# Mutational Analysis of a Minibinder Against a Four-Helix Bundle Copper-Binding Protein

The target is a four-helix bundle copper-binding protein from Chloroflexota.

Target sequence: MTATPNQRITPEVRQAISDCLACYSTCTETLGYCVEKGGVLVAPELLRRLRDCAELCRVSADFMLRGSELAQRLCALSAEAATACAQACAAIAADAQLHACQDACLRCATSCKKVTMQDETAVDWDDVVAETYPASDPPAKMARG

Starting binder sequence: MDEFFAELRELAKGVPAGLATVASFERQYKAGDTDIYSNEAEMKFDIRDEVEEIIANVRRAAQ

Predicted starting complex, target first:
Amino acid sequence: MTATPNQRITPEVRQAISDCLACYSTCTETLGYCVEKGGVLVAPELLRRLRDCAELCRVSADFMLRGSELAQRLCALSAEAATACAQACAAIAADAQLHACQDACLRCATSCKKVTMQDETAVDWDDVVAETYPASDPPAKMARG
Amino acid sequence: MDEFFAELRELAKGVPAGLATVASFERQYKAGDTDIYSNEAEMKFDIRDEVEEIIANVRRAAQ
């Protein structure tokens, strides 16, 4: 198959796949870290959010790689889960592993949101673009087609 | 970008999770981990969107 992205695997989708896999890996590692370290790190909400994010990101990457019609809805769920996981990690300040997990989750949420916005081109994105950057440079990707 | 992150910290004022989110994005920016953005305008839009979402989530959970 070609190395050049086609309509179904755009640069945004390729980035989201990579970030989802990294997020799955980091969340899974962090889950084990929390269980081993104990204390405040075994808070049920934190562990649940780590597990949810890891599984959703793993499945989202699989669906995106296969070009599944359901990939967009899974990415939306993954973005929501990653945002919630990042919030839970943030509640435990000054832990390097939780900071790394937070960083991976926020990156993944950003990448996944770009995938969902891609298929919303029928929505008035022109209004969104105008509102987002009034007098500065527009997003080069969108402005240059 | 220093002014942009300062603006976001003001937006997140009083919301610890929001401030932590801004700190995370600033760490990534300073580390050069910005390959997911095509340009600075896209970066600012995406970062603000996520920070605003987390602030909204916190407000919603507090009700």
């Amino acid at each position: 198959m070609t190395a050049t992205p086609n309509q179904r695997i755009t640069p945004e989708v390729r980035q989201a796949i990579s970030d989802c896999l990294a997020c799955y890996s980091t969340c899974t590692e962090t889950l084990g870290y929390c269980v081993e370290k104990g204390g405040v790190l075994v808070a049920p909400e934190l562990l649940r959010r780590l597990r949810d994010c890891a599984e959703l990101c793993r499945v989202s990457a699989d669906f995106m790689l296969r070009g599944s019609e359901l990939a967009q809805r899974l990415c939306a769920l993954s973005a929501e889960a990653a945002t919630a996981c990042a919030q839970a990690c943030a509640a435990i300040a000054a832990d390097a592993q939780l900071h790394a997990c937070q960083d991976a989750c926020l990156r993944c949420a950003t990448s996944c949101k770009k995938v969902t916005m891609q298929d919303e081109t029928a929505v008035d994105w022109d209004d969104v673009v105008a509102e987002t950057y009034p007098a500065s440079d527009p997003p080069a990707k969108m402005a240059r087609g | 970008m220093d002014e942009f992150f300062a603006e976001l910290r003001e937006l997140a004022k009083g919301v610890p999770a929001g401030l932590a989110t801004v700190a995370s994005f600033e760490r990534q920016y300073k580390a050069g981990d910005t390959d997911i953005y095509s340009n600075e305008a896209e970066m600012k839009f995406d970062i603000r969107d996520e920070v605003e979402e987390i602030i909204a989530n916190v407000r919603r959970a507090a009700q």

All structures and binding outcomes described here are computational predictions, and none has been measured.

## 1. Phe25Tyr

The first candidate changes Phe25, which sits in the binder's second helix and rests against target Leu106, to tyrosine. Computed against the starting design, the mutation is negative for binding, so the starting design remains the current lead. Tyr25 still meets Leu106; its added hydroxyl may be poorly suited to this nonpolar contact.

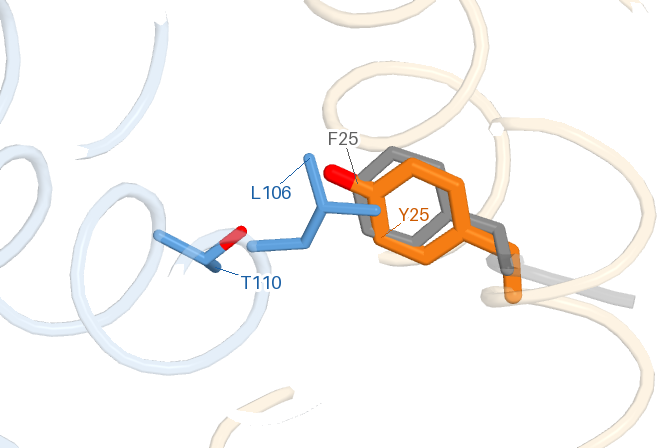
Phe25Tyr beside target Leu106 and Thr110, with the old side chain in gray, the new one in orange and target residues in blue. Here and below, any dashes link polar atoms that lie close in one sampled model; only those that persist from model to model count as bonds in the text.

## 2. Arg27Lys

Binder Arg27, also in helix 2, forms a salt bridge with target Asp103. In the prediction, Arg27Lys renders the binder less sticky toward the target, and it is set aside. Lysine keeps the bridge, but binder Ser24 no longer packs against target Gln102. Arginine's longer reach and broad guanidinium group may position the helix in a way that charge alone cannot.

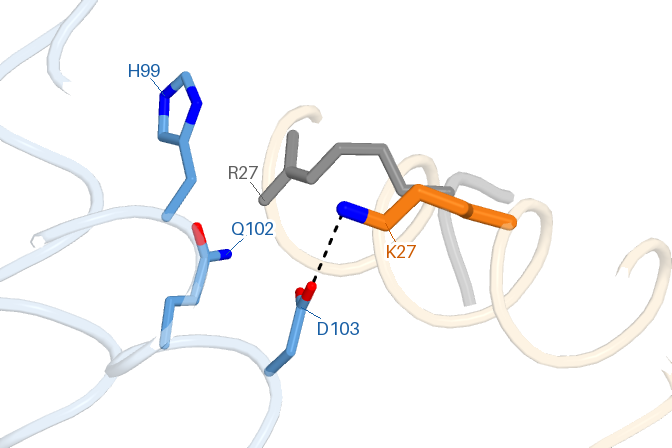
Arg27Lys with target His99, Gln102 and Asp103.

## 3. Asp49Glu

Asp49Glu lengthens an acidic side chain in binder helix 3 that pairs with target Lys113. Given this mutation, binding is expected to be essentially unaltered, and the current lead stands. Glu49 makes no persistent contact with the target, which suggests that the original salt bridge is dispensable, perhaps because binder Glu50 and Glu53 also engage Lys113.

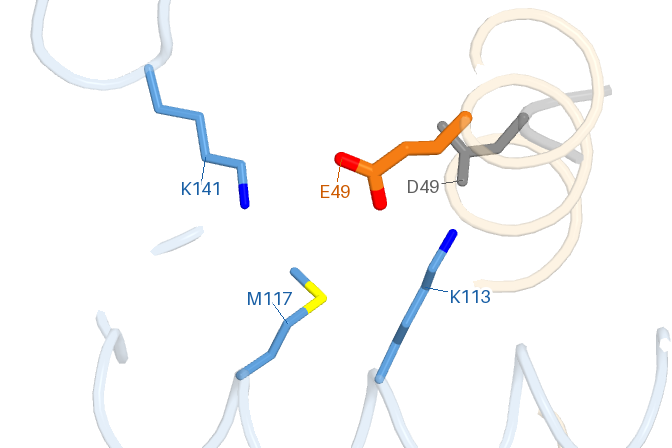
Asp49Glu with target Lys113, Met117 and Lys141.

## 4. Ala20Gln

In binder helix 2, Ala20 lies against target Ala90 and hydrogen-bonds through its backbone to target Gln102. The sequence containing Ala20Gln is predicted to bind about as tightly as the current lead and is not adopted. Glutamine preserves these interactions and adds a hydrogen bond to target His99. The cost of ordering a long, flexible side chain may cancel that gain.

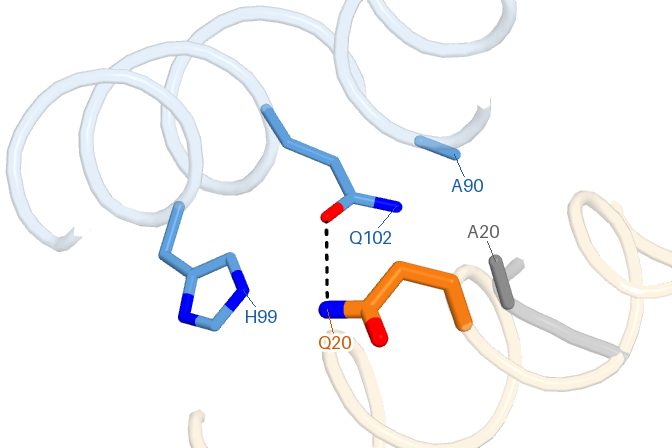
Ala20Gln with target Ala90, His99 and Gln102.

## 5. Glu50Lys

Glu50Lys reverses a charge in binder helix 3. The original glutamate hydrogen-bonds to target Thr83, packs against Thr83 and Leu106, and forms a salt bridge with Lys113. As far as predicted binding goes, the mutation is severely detrimental, and it is discarded. The candidate cannot be placed reliably on the target, so its contacts are unknown. A likely cause is that attraction to Lys113 becomes repulsion.

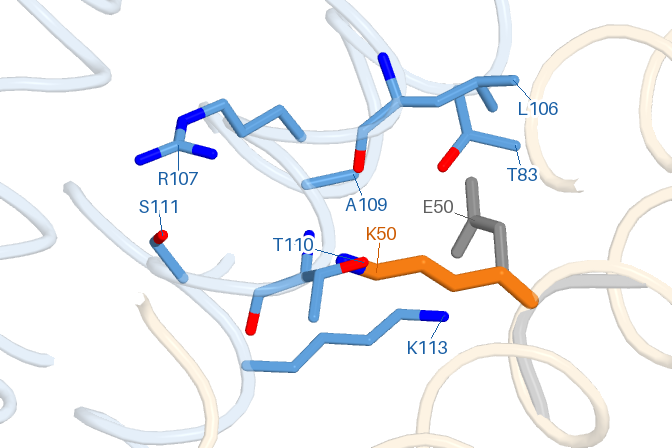
Glu50Lys laid onto the earlier design's pose, with target Thr83, Leu106, Arg107, Ala109, Thr110, Ser111 and Lys113.

## 6. Ala17Ile

Ala17Ile enlarges a residue in binder helix 2 that has no consistent contact with the target. Relative to the current lead, the computed effect on binding is positive, and this candidate takes its place.

Ile17 reaches target Gln87, Ala90 and Ala91. Elsewhere, binder Asn57 gains packing against Gln87, while binder Glu53 loses its packing against target Thr83. The improvement probably comes from covering a small nonpolar patch that alanine is too short to reach.

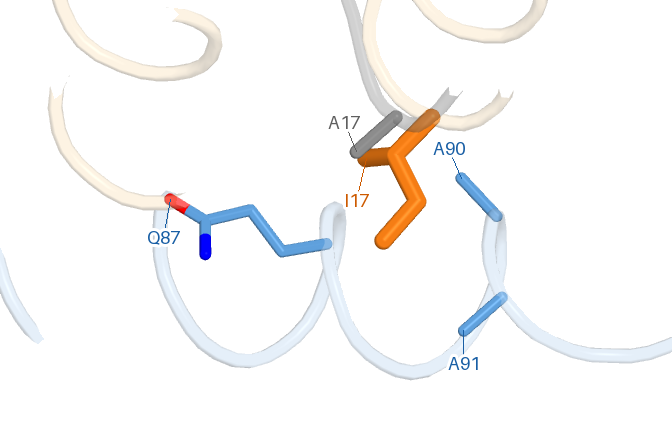
Ala17Ile with target Gln87, Ala90 and Ala91.

## 7. Ile36Pro

Binder Ile36, in the loop between helices 2 and 3, nestles against target Gln15, Arg107 and Thr110. Ile36Pro makes the modelled binder far less sticky, and isoleucine is retained.

Of these partners, proline keeps only Arg107. Binder Asp33 gains a backbone hydrogen bond to that arginine, but binder Ile17, Thr21 and Asp46 lose their packing against target Ala91, Leu106 and Thr110, respectively. The compact, rigid ring may both cover less surface and reshape the loop, disturbing the flanking helices.

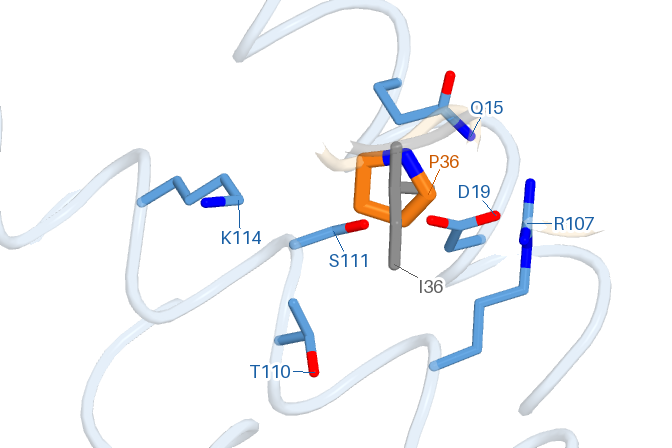
Ile36Pro with target Gln15, Asp19, Arg107, Thr110, Ser111 and Lys114.

## 8. Glu50Asp

Glu50Asp keeps the charge but shortens the binder side chain that spans target Thr83, Leu106 and Lys113. With this mutation, binding is expected to be greatly diminished, so glutamate stays.

Asp50 still pairs with Lys113 and now hydrogen-bonds to target Thr110, but it touches neither Thr83 nor Leu106. Binder Thr21 and Asp46 lose packing, and binder Asn57 loses its hydrogen bond to target Gln87. Taken with Glu50Lys, this suggests that the position needs glutamate's length as well as its charge.

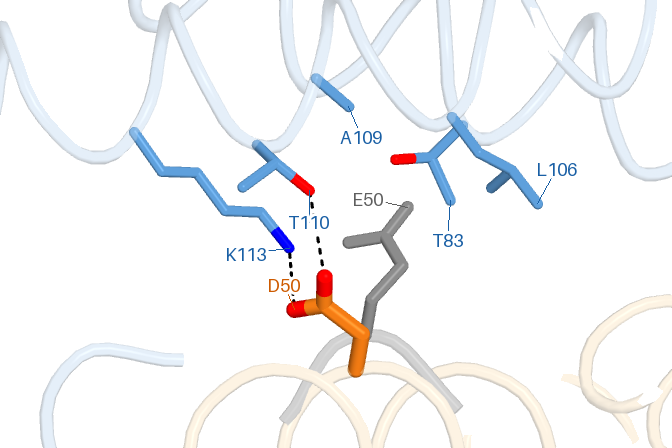
Glu50Asp with target Thr83, Leu106, Ala109, Thr110 and Lys113.

## 9. Ile36Phe

Ile36Phe puts an aromatic ring in the binder loop, where isoleucine touches target Gln15, Arg107 and Thr110. The resulting sequence is predicted to bind more loosely than the current lead and is dropped.

Phe36 meets Gln15 and Arg107 but not Thr110, which also loses packing from binder Tyr37 and Asp46. New contacts, including binder Phe25 against Thr110 and Asp46 against target Lys114, apparently do not compensate. A flat ring seems to fit this site less well than a branched aliphatic group.

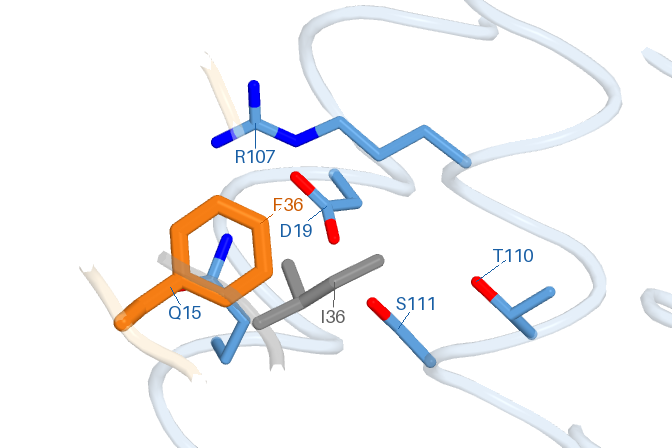
Ile36Phe with target Gln15, Asp19, Arg107, Thr110 and Ser111.

## 10. Arg27Lys with Ile17 present

Arg27Lys recurs in the binder carrying Ile17, where Arg27 leans on target His99 as well as pairing with Asp103. For predicted binding, the mutation is again detrimental and is not kept. The salt bridge survives, but the His99 contact disappears, and binder Ala20 and Ser24 stop packing against target Ala90 and Gln102, respectively. This supports the inference that arginine helps seat helix 2.

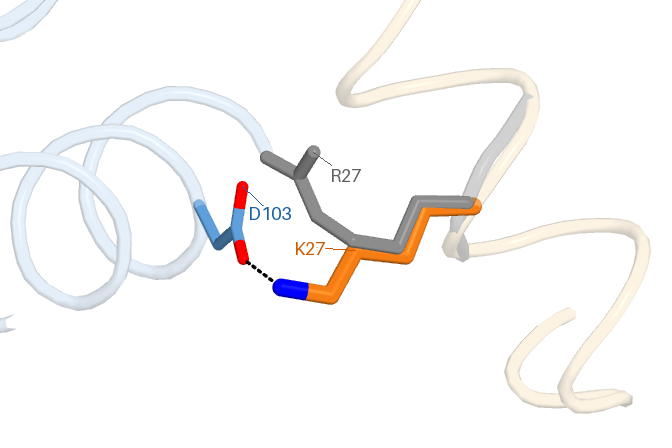
Arg27Lys with target Asp103, the old binder laid onto the new pose.

## 11. Phe45His

Phe45, in binder helix 3, touches target Val128 in the starting design but has no stable partner in the current lead. The computed outcome of Phe45His is roughly flat for binding, and the current lead is unchanged. Histidine likewise makes no lasting contact, although binder Asp46 loses packing against target Thr110. Position 45 appears to be peripheral.

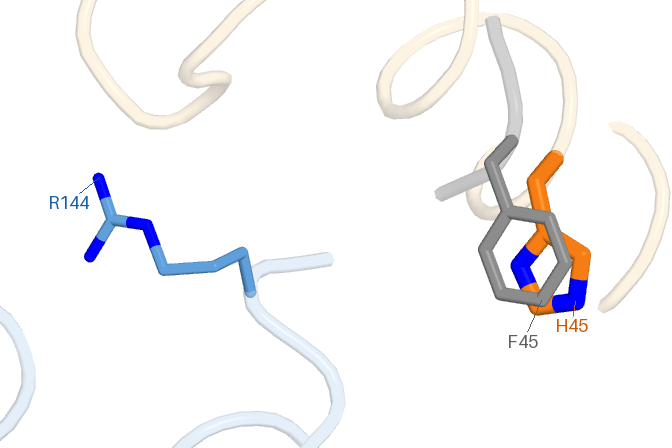
Phe45His with target Arg144.

## 12. Glu53Tyr

Binder Glu53, in helix 3, forms a salt bridge with target Lys113. As modelled, Glu53Tyr leaves the binder about as sticky as before, and it is not carried forward. Tyrosine gives up the bridge and lies against target Thr83, while binder Thr21 and Asp46 lose packing. The ring's new contact may roughly offset these losses.

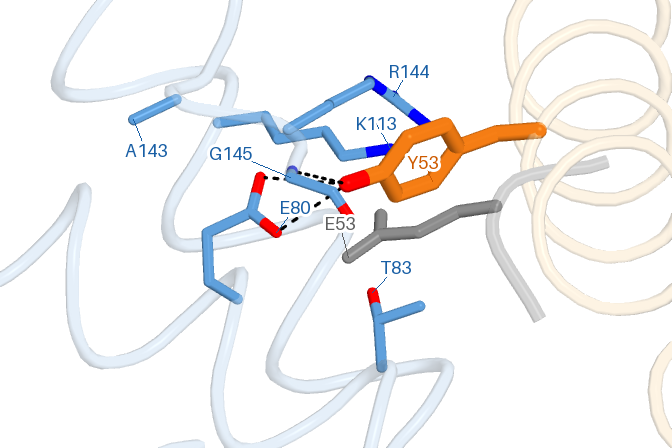
Glu53Tyr with target Glu80, Thr83, Lys113, Ala143, Arg144 and Gly145.

## 13. Ile36Glu

Ile36Glu introduces a charge at the binder loop position that contacts target Gln15, Arg107 and Thr110. Given this mutation, diminished binding is expected, and the current lead stands.

Glu36 packs against Gln15 and Arg107 and makes a backbone hydrogen bond to target Lys114. Binder Gln28 gains a hydrogen bond to Arg107, but binder Asp35 loses its salt bridge to that residue. Proline, phenylalanine and glutamate all forfeit the Thr110 contact, which suggests that isoleucine's advantage lies partly in its fit there.

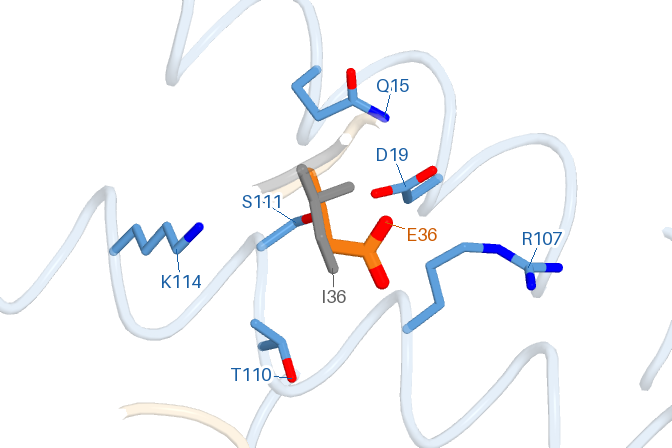
Ile36Glu with target Gln15, Asp19, Arg107, Thr110, Ser111 and Lys114.

## 14. Ile17Leu

Ile17Leu moves the branch point of the binder side chain covering target Gln87, Ala90 and Ala91. The leucine-containing sequence is predicted to bind far more loosely, so Ile17 is retained.

Leucine touches the same residues, and its own contacts therefore do not explain the size of the drop. However, binder Ala20, Thr21 and Asp46 lose packing against target Ala90, Leu106 and Thr110, respectively. Accommodating the differently shaped isomer may shift the binder and loosen other parts of the interface.

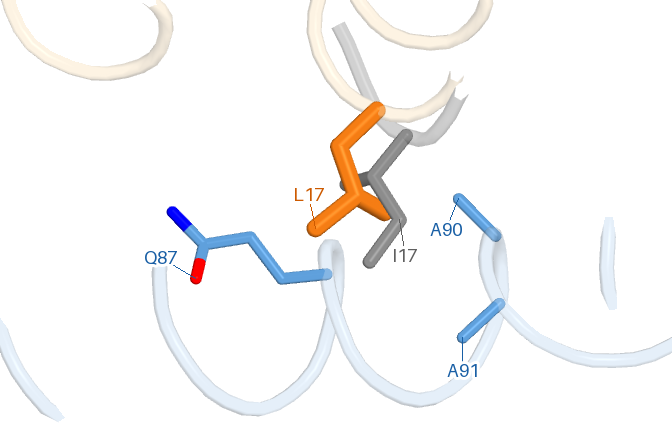
Ile17Leu with target Gln87, Ala90 and Ala91.

## 15. Glu53Ser

Glu53Ser substitutes a small polar residue for a helix 3 glutamate that pairs with target Lys113. In terms of predicted binding, it is strongly detrimental and is rejected.

Ser53 has no sustained target contact. Binder Ile17 also comes away from target Ala90 and Ala91, and binder Ala20 from Ala90. Because tyrosine is tolerated here, losing the salt bridge cannot be the whole explanation. The position more probably needs a side chain long enough to engage the target, whether by charge or by packing.

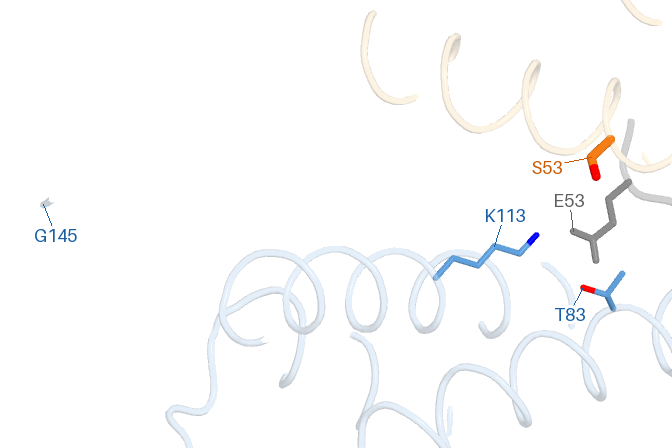
Glu53Ser with target Thr83, Lys113 and Gly145.

## 16. Ala20Ser

Ala20Ser adds a hydroxyl to the helix 2 residue that touches target Ala90 and bonds through its backbone to target Gln102. Computed against the current lead, it is positive for binding and is carried forward alongside Ile17.

Serine preserves alanine's interactions and adds a side-chain hydrogen bond to Gln102. Unlike glutamine at this position, it has little flexibility to lose, which may explain why its extra bond yields a net gain.

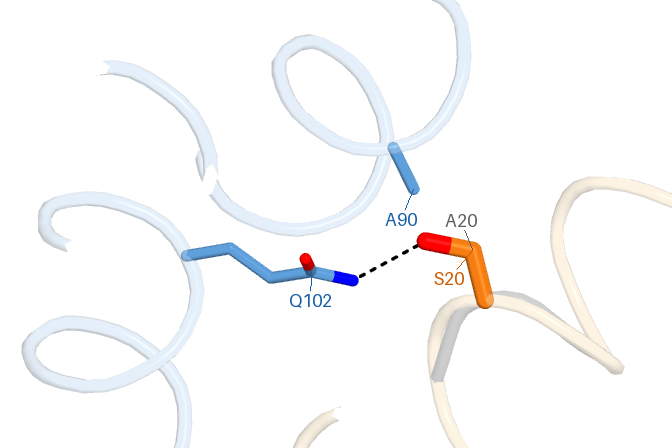
Ala20Ser with target Ala90 and Gln102, the old binder laid onto the new pose.

## 17. Ile54Gln

Binder Ile54, in helix 3, is seated against target Thr83 and Gln87. In the prediction, Ile54Gln renders the binder much less sticky, and it is discarded.

Glutamine still touches Gln87 and hydrogen-bonds to the backbone of Thr83. However, neither it nor binder Glu50 now packs against Thr83, and binder Asn57 loses packing against Gln87. A polar bond seems a poor exchange for close nonpolar contact with the carbon atoms of these target side chains.

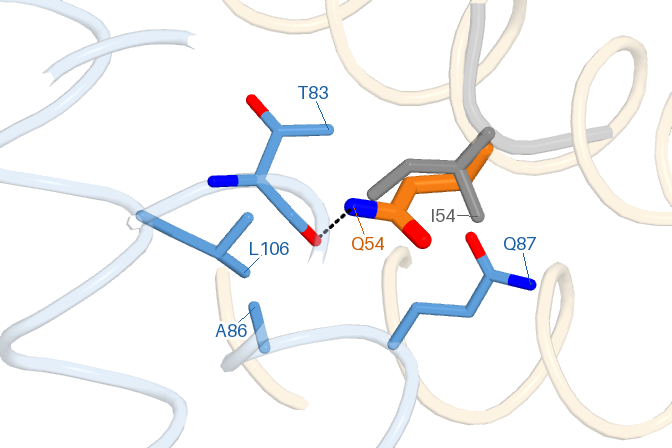
Ile54Gln with target Thr83, Ala86, Gln87 and Leu106.

## The final design and what the target favors

The best design carries Ala17Ile and Ala20Ser. It is predicted to bind far better than the starting design, and its interface is modelled with confidence.

Final binder sequence: MDEFFAELRELAKGVPIGLSTVASFERQYKAGDTDIYSNEAEMKFDIRDEVEEIIANVRRAAQ

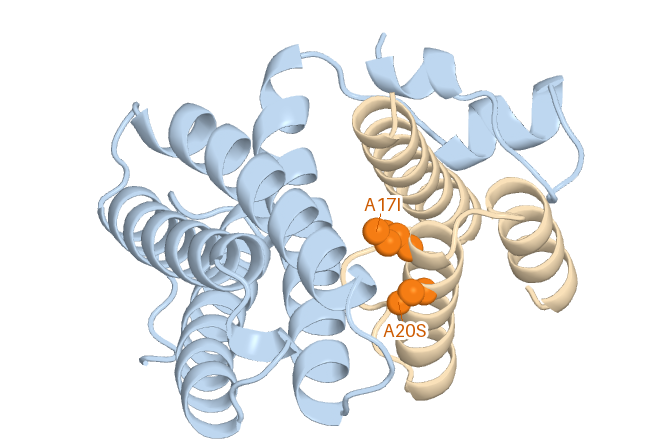
The final complex, with the target in pale blue, the binder in pale orange and the mutated side chains, Ile17 and Ser20, as orange spheres.

Along binder helix 2, the predictions favor isoleucine at position 17 over target Gln87, Ala90 and Ala91, and a small hydrogen-bonding serine at 20 beside target Gln102. They also favor phenylalanine at 25 against target Leu106 and arginine at 27, which in the final design engages target His99, Gln102 and Asp103.

In the binder loop, isoleucine is preferred at 36, where it reaches target Gln15, Arg107 and Thr110. In helix 3, the predictions favor glutamate at 50 to span target Thr83, Leu106 and Lys113, a long side chain at 53, and nonpolar isoleucine at 54. Further salt bridges link binder Asp35 to target Arg107 and binder Glu42 and Asp46 to target Lys114, although no candidate tests them directly. Binder positions 45 and 49 tolerate the mutations tried.

The predictions argue most strongly against reversing the charge or shortening the side chain at binder position 50, and against leucine at 17, proline at 36, serine at 53 and glutamine at 54. Seemingly conservative mutations deserve caution, since this modelled interface appears to depend on side-chain length and branching as well as on charge and hydrophobicity.